Substitutions in an antibody Fv directed at a RovC-like DNA-binding domain

The starting design was an antibody Fv modelled against a T6SS transcription factor RovC-like DNA binding domain-containing protein, with its heavy chain mainly on the target's helices and its light chain on the target's loops. All structures and binding outcomes described here were computed, and none was measured.

Target sequence: MPAELELDPDVDDQAPDGPDVTPYDEAHFVTYLRLLDAKADGAHWTEVARIVLHRDPDREEARTRRCFESHMVRAQWMTKRGYRRLLEQSVEQARRPRS

Starting design: VH: QVQLVQSGAEVKKPGASVKVSCKASGFTFLYSEMHWVRQAPGQGLEWMGRIYPFIGSTKYAPRLQDRVTMTRDTSTSTVYMELSSLRSEDTAVYYCARLGHIPKGYWGQGTTVTVSS VL: DVVMTQSPLSLPVTLGQPASISCKSSQSLVRGSGYSYLNWFQQRPGQSPRRLIYEASKRDSGVPDRFSGSGSGTDFTLKISRVEAEDVGVYYCMQNSYSPSTFGQGTRLEIK

Residues are numbered sequentially along each chain, without an antibody numbering scheme. Heavy-chain Y31, in CDR-H1, lay against target L36, D37 and T79. In CDR-H2, heavy-chain Y52, F54 and I55 covered a largely hydrophobic surface formed by target L5, F29, V30, L33, T79 and Y83. In CDR-H3, heavy-chain R98 formed a salt bridge with target D37, and heavy-chain H101 a hydrogen bond with target R34. In CDR-L1, light-chain R31 paired with target E6, light-chain S33 and Y35 rested on target H54, and light-chain Y37 hydrogen-bonded to target D8 and H54.

Step 1. The heavy-chain G100R change seemed to help predicted binding and was carried forward. The glycine had made no consistent contact, whereas the arginine lay against target R34, despite their like charges. The pose shifted, and heavy-chain H101 left target R34 to form hydrogen bonds with target D37 and D41. The benefit may have come from this rearrangement, or from adding positive charge near an acidic surface.

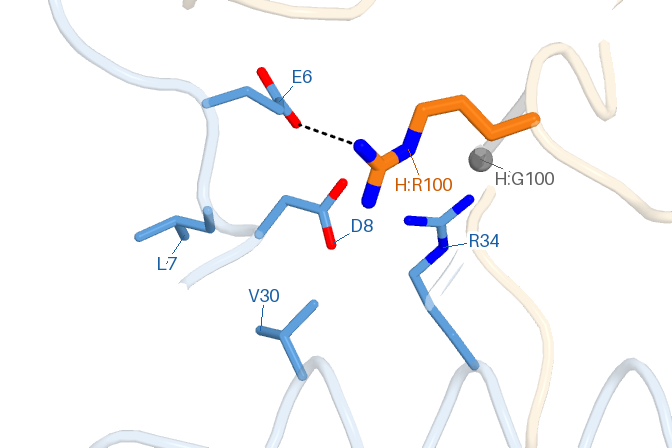
Heavy-chain G100R, with the old residue in gray, the new side chain in orange and target E6, L7, D8, V30 and R34 in blue. In every panel, a dashed line is a polar contact in that particular model; the text follows the consensus of the predictions, so the two can differ.

Step 2. According to the prediction, the heavy-chain S32L variant bound the target far worse than the best design so far. The serine had only grazed target D37, and the variant could not be placed reliably. A branched, nonpolar side chain may have been too bulky for this part of CDR-H1, or ill suited to a neighbouring carboxylate.

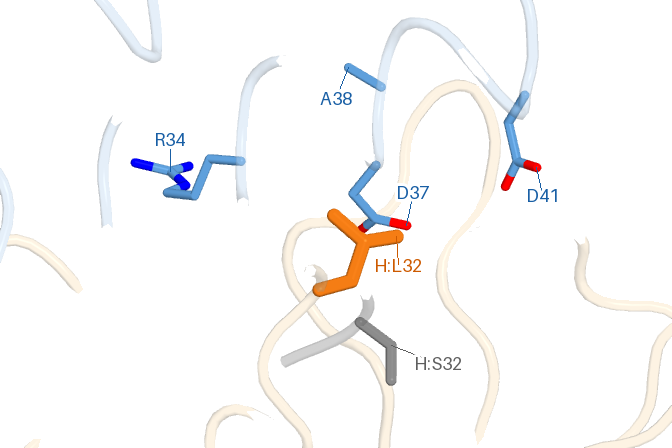
Heavy-chain S32L, overlaid on the earlier pose near target R34, D37, A38 and D41.

Step 3. Introduced into this binder, heavy-chain I102L was a neutral change for modelled binding and was not retained. The isoleucine had touched target I51, while the leucine, in a shifted pose, also reached target E47 and V48. Elsewhere, light-chain Y37 gained a hydrogen bond to target D8 as light-chain R31 lost one. Either aliphatic isomer apparently served here, and wider contact brought no evident advantage.

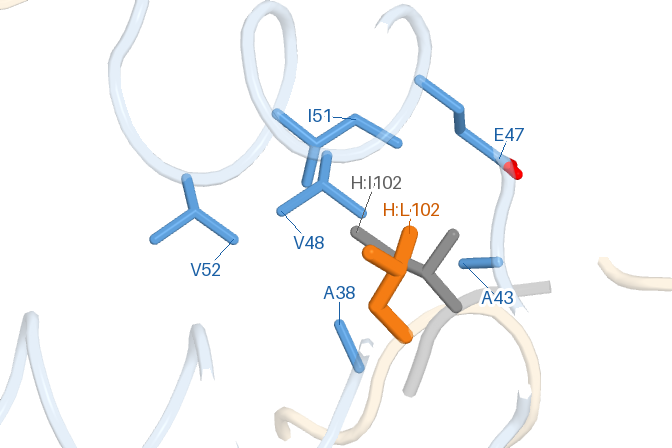
Heavy-chain I102L among target A38, E47, V48, I51 and V52.

Step 4. The heavy-chain Y31R change appeared to hurt computed binding severely. The tyrosine had lain against target L36 and D37, but no dependable pose emerged with arginine. Although an arginine could in principle pair with the aspartate, the result suggested that this stretch of helix was better served by a broad aromatic ring.

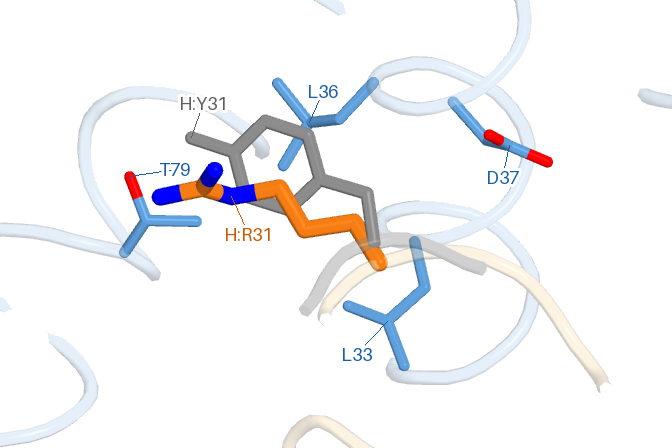
Heavy-chain Y31R, overlaid on the earlier pose near target L33, L36, D37 and T79.

Step 5. The light-chain E55Q variant was predicted to bind far worse than the best design so far. This CDR-L2 glutamate had touched target R50 while lying close to the like charge of target E47. Glutamine should have relieved that repulsion with little change in shape, yet the variant's placement was uncertain. The negative charge may have mattered more beside target R50, although no salt bridge had been modelled there.

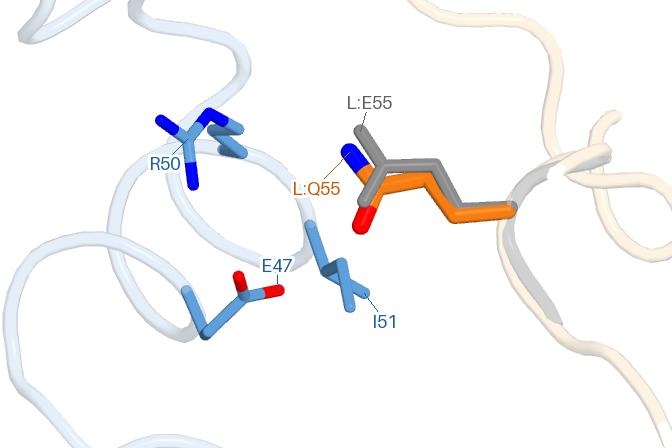
Light-chain E55Q, overlaid on the earlier pose near target E47, R50 and I51.

Step 6. Heavy-chain R98E was a major setback for predicted binding. The arginine had formed salt bridges with target D37 and D41, which lie a helical turn apart, and the variant had no convincing pose. Reversing the charge presumably turned attraction to this acidic pair into repulsion.

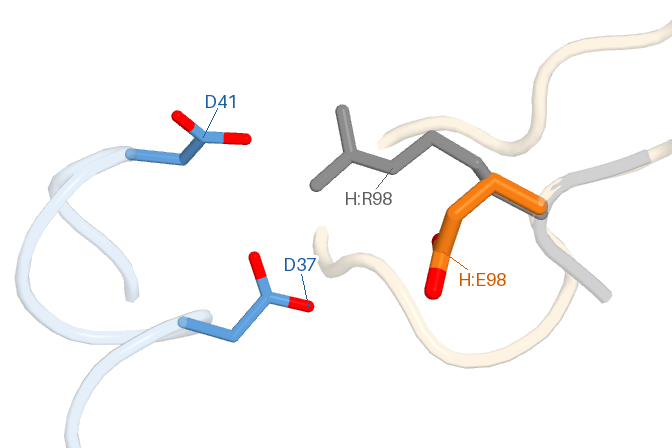
Heavy-chain R98E, overlaid on the earlier pose near target D37 and D41.

Step 7. The heavy-chain L30Y + E33Y change seemed to do great harm to modelled binding. The leucine had made only glancing contact with target L33, as had the glutamate with target R34. With both tyrosines present, the arrangement of the complex was unresolved. The rings may have crowded CDR-H1, but this step could not apportion the loss between them.

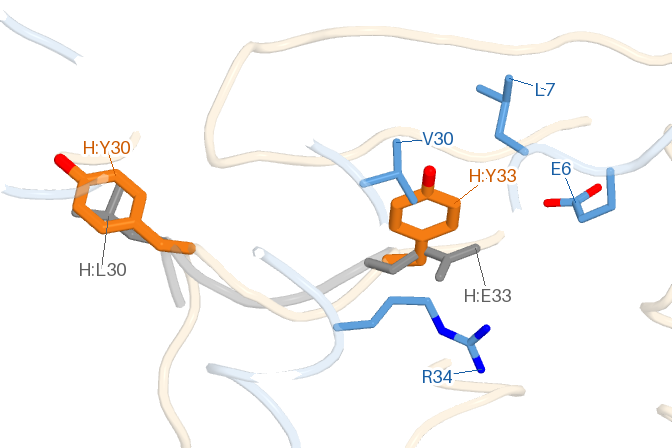
Heavy-chain L30Y + E33Y, overlaid on the earlier pose near target E6, L7, V30 and R34.

Step 8. By the prediction, the heavy-chain T28W variant bound much more weakly than the best design so far. The threonine had just brushed target A40, and the tryptophan variant yielded no trustworthy pose. So marginal a contact did not explain so large a loss.

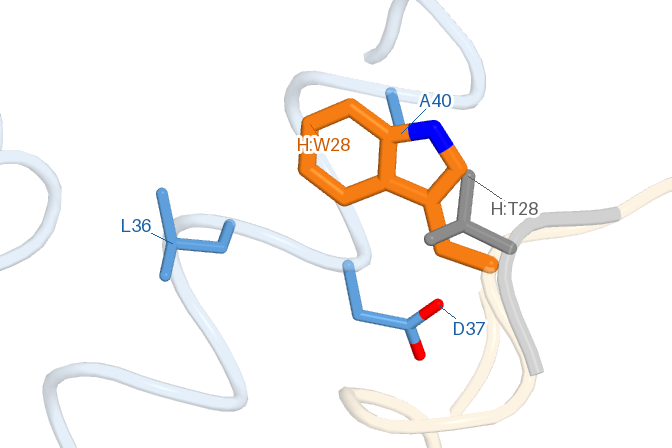
Heavy-chain T28W, overlaid on the earlier pose near target L36, D37 and A40.

Step 9. Introduced together, heavy-chain L30G + R98S were a large setback for computed binding. The leucine had scarcely met target L33, whereas the arginine had bridged target D37 and D41; no reliable contacts could be assigned afterwards. Loss of the salt bridges was a plausible cause, consistent with step 6, although the glycine may also have loosened CDR-H1.

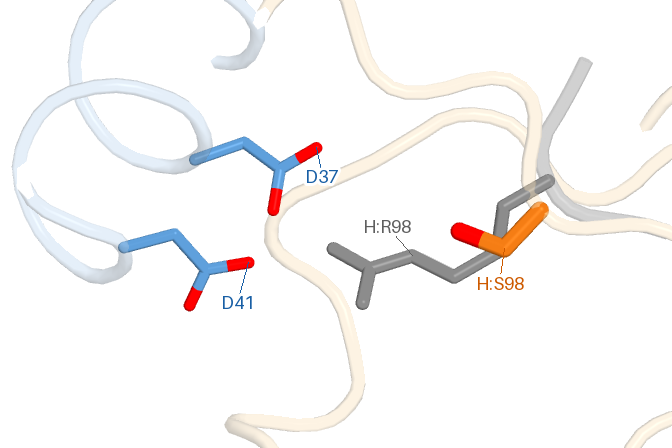
Heavy-chain R98S, overlaid on the earlier pose near target D37 and D41.

Step 10. The heavy-chain E33W change appeared to weaken predicted binding sharply. The glutamate had been only lightly in contact with target R34, yet its replacement left the pose in doubt. A bulky, uncharged ring probably suited the neighbourhood of that arginine less well than a carboxylate, which might also have contributed to the outcome of step 7.

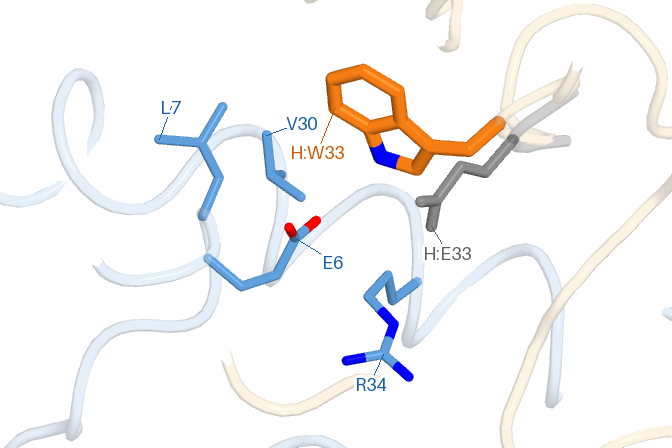
Heavy-chain E33W, overlaid on the earlier pose near target E6, L7, V30 and R34.

Step 11. According to the prediction, the heavy-chain Y52K variant bound far worse than the best design so far. The tyrosine had covered target V30 and L33, and the lysine variant could not be positioned with confidence. These hydrophobic side chains offer nothing to compensate a buried charge, which probably made lysine a poor replacement for the ring.

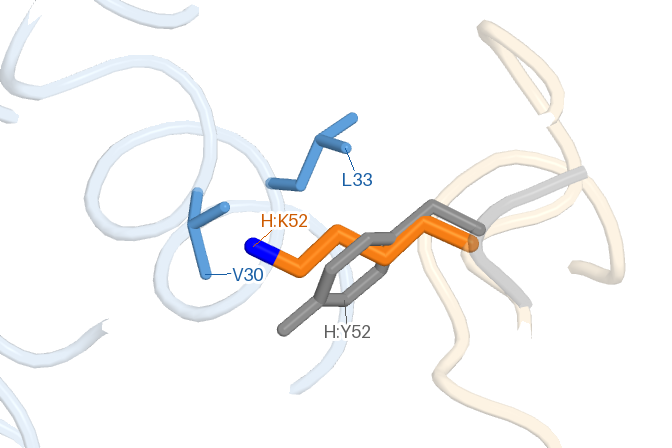
Heavy-chain Y52K, overlaid on the earlier pose near target V30 and L33.

Step 12. In this binder, light-chain R31S was about neutral for modelled binding, and the arginine was kept. It had hydrogen-bonded to the backbone of target D8, paired with target D10 and leaned on target H54. The serine instead hydrogen-bonded to target D8, as light-chain S33 now did, while light-chain Y35 moved from target R50 to H54. These new contacts may have offset the lost salt bridge.

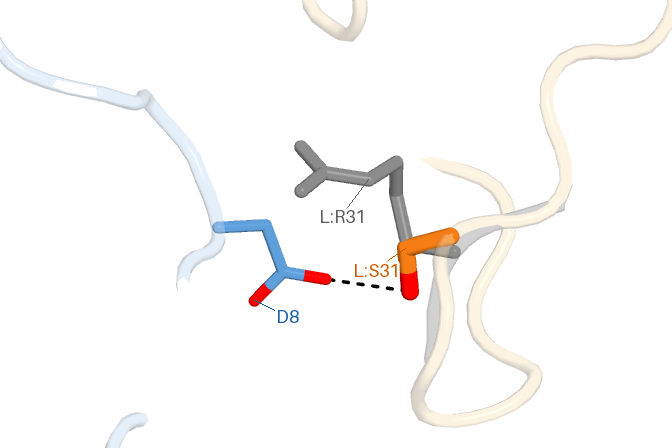
Light-chain R31S beside target D8, with the earlier binder overlaid on the new pose.

Step 13. The heavy-chain R100E change seemed to hurt predicted binding badly. Because the arginine had lain against target R34, a glutamate might have been expected to form a salt bridge, but no credible pose resulted. The wider surroundings, including target E6, D8 and D37, were acidic and may have outweighed the nearest basic neighbour.

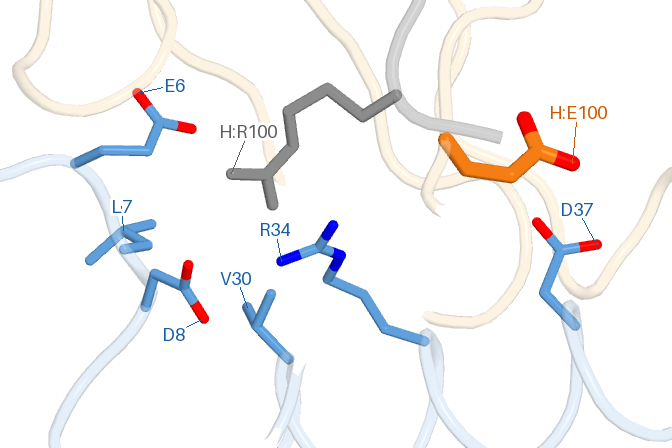
Heavy-chain R100E, overlaid on the earlier pose near target E6, D8, R34 and D37.

Step 14. The heavy-chain T28L variant was computed to bind far worse than the best design so far. As in step 8, a faint contact with target A40 gave way to an undetermined pose. Both larger, hydrophobic replacements had thus fared poorly, perhaps because the threonine supported the shape of CDR-H1; the contacts themselves offered no explanation.

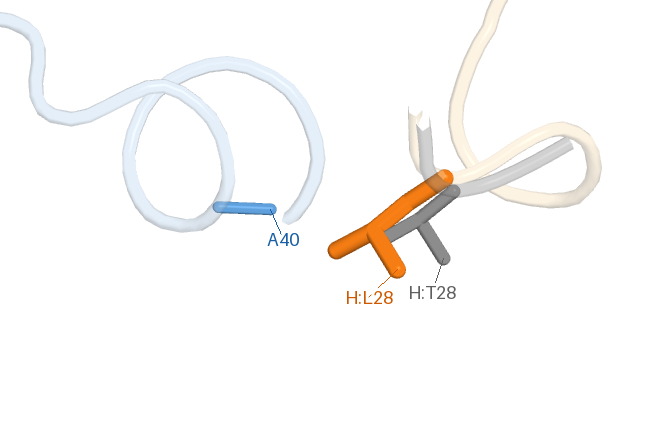
Heavy-chain T28L, overlaid on the earlier pose near target A40.

Step 15. Introduced into this binder, heavy-chain H101P was a large improvement for predicted binding and was carried forward with heavy-chain G100R. The histidine's hydrogen bonds to target D37 and D41 gave way to nonpolar contact between the proline and target I51. Heavy-chain E33 gained a salt bridge with target R34, and heavy-chain I55 and I102 reached target Y83 and A38 respectively, although heavy-chain R98 lost its bridge to target D37. Proline restricts the backbone and may have held CDR-H3 in a more complementary shape.

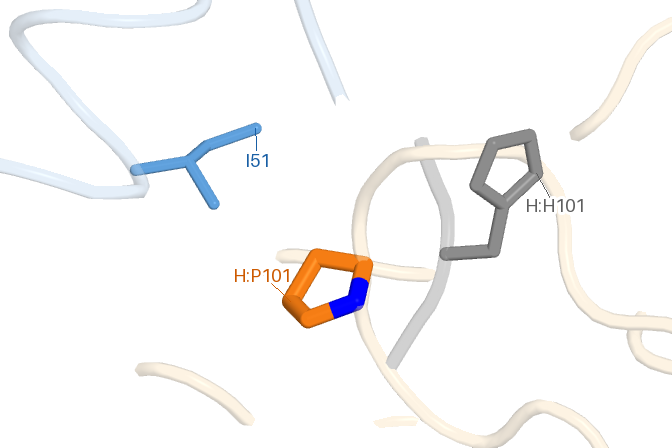
Heavy-chain H101P beside target I51, with the earlier binder overlaid on the new pose.

Step 16. The heavy-chain R100L change appeared to hurt computed binding. Leucine preserved the contact with target R34, without the like charge, and also touched target D37. Heavy-chain R98 regained its bridge to target D37, and light-chain S33 and Y37 added hydrogen bonds to the target backbone. These gains did not account for the decline, which, together with step 13, suggested that positive charge was useful at this position.

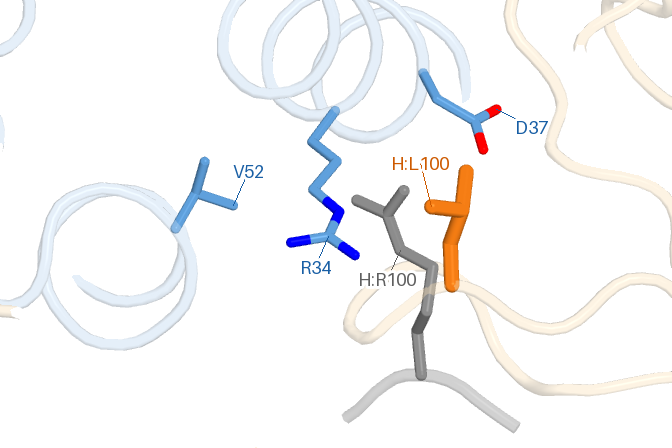
Heavy-chain R100L among target R34, D37 and V52.

Step 17. According to the prediction, the heavy-chain E33F variant bound far worse than the best design so far. The glutamate by now formed a salt bridge with target R34, which phenylalanine could not reproduce, and the variant lacked a well-defined pose. Every variant with an aromatic residue here had fared badly, though lost charge and added bulk could not be distinguished as causes.

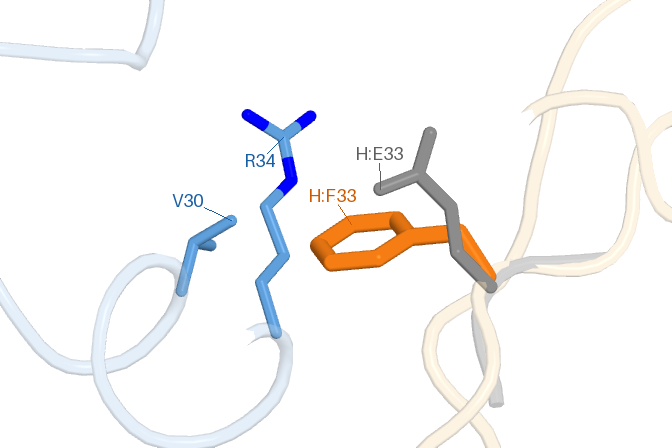
Heavy-chain E33F, overlaid on the earlier pose near target V30 and R34.

Step 18. Introduced together, light-chain S97K + S101L were an improvement for predicted binding and were retained. Neither CDR-L3 serine had engaged the target consistently. The lysine now lay against target L5 and made a backbone-to-backbone hydrogen bond with target E6, which the leucine also touched. As the pose shifted, heavy-chain R50 paired with target E6, heavy-chain R98 bridged target D37 and D41, and heavy-chain R100 left target R34. Closer engagement of the target's N-terminal loop may have underlain the gain, but neither substitution could be credited alone.

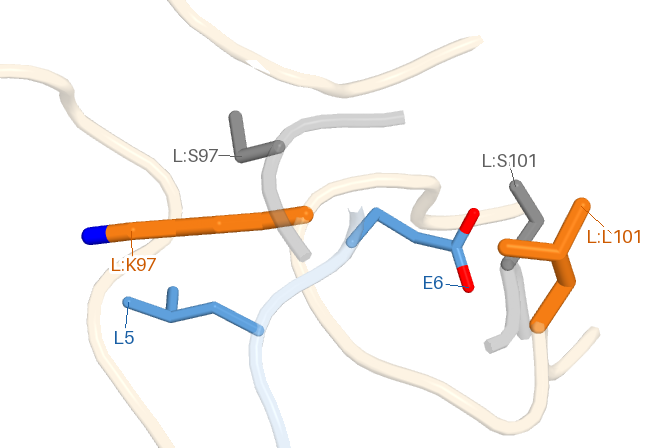
Light-chain S97K + S101L beside target L5 and E6, with the earlier binder overlaid on the new pose.

The best design overall combined heavy-chain G100R + H101P with light-chain S97K + S101L. It was predicted to bind far better than the starting design, and its interface was modelled with confidence.

Final design: VH: QVQLVQSGAEVKKPGASVKVSCKASGFTFLYSEMHWVRQAPGQGLEWMGRIYPFIGSTKYAPRLQDRVTMTRDTSTSTVYMELSSLRSEDTAVYYCARLRPIPKGYWGQGTTVTVSS VL: DVVMTQSPLSLPVTLGQPASISCKSSQSLVRGSGYSYLNWFQQRPGQSPRRLIYEASKRDSGVPDRFSGSGSGTDFTLKISRVEAEDVGVYYCMQNKYSPLTFGQGTRLEIK

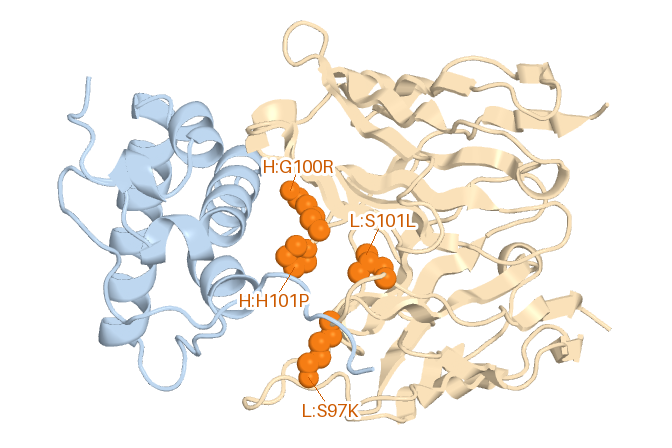
The whole final complex, with the target in pale blue, the binder in pale orange and the side chains that differ from the start as orange spheres.

Taken together, the predictions favored a binder that matched the charges on the target's helical face. Arginines at heavy-chain 98 and 100 both ended in salt bridges with target D37 and D41, while glutamate at heavy-chain 33 paired with target R34. Beside these, the predictions favored tyrosines at heavy-chain 31 and 52 to cover target V30, L33 and L36, with heavy-chain F54 and I55, which were never varied, extending the hydrophobic contact. Target I51 was best met by proline at heavy-chain 101 and an aliphatic residue at heavy-chain 102.

On the target's N-terminal loop, the favored design carried lysine and leucine together at light-chain 97 and 101, with CDR-L3 hydrogen-bonded to the backbone of target E4 and E6. Heavy-chain K59 and R50 paired with those same two glutamates, and light-chain 31 tolerated either arginine or serine beside target D8. The predictions disfavored removing or reversing the positive charges of CDR-H3, replacing heavy-chain Y31 or Y52 with basic residues, neutralizing light-chain E55, and placing larger hydrophobic side chains at heavy-chain 28, 32 or 33, even where the original residue hardly reached the target.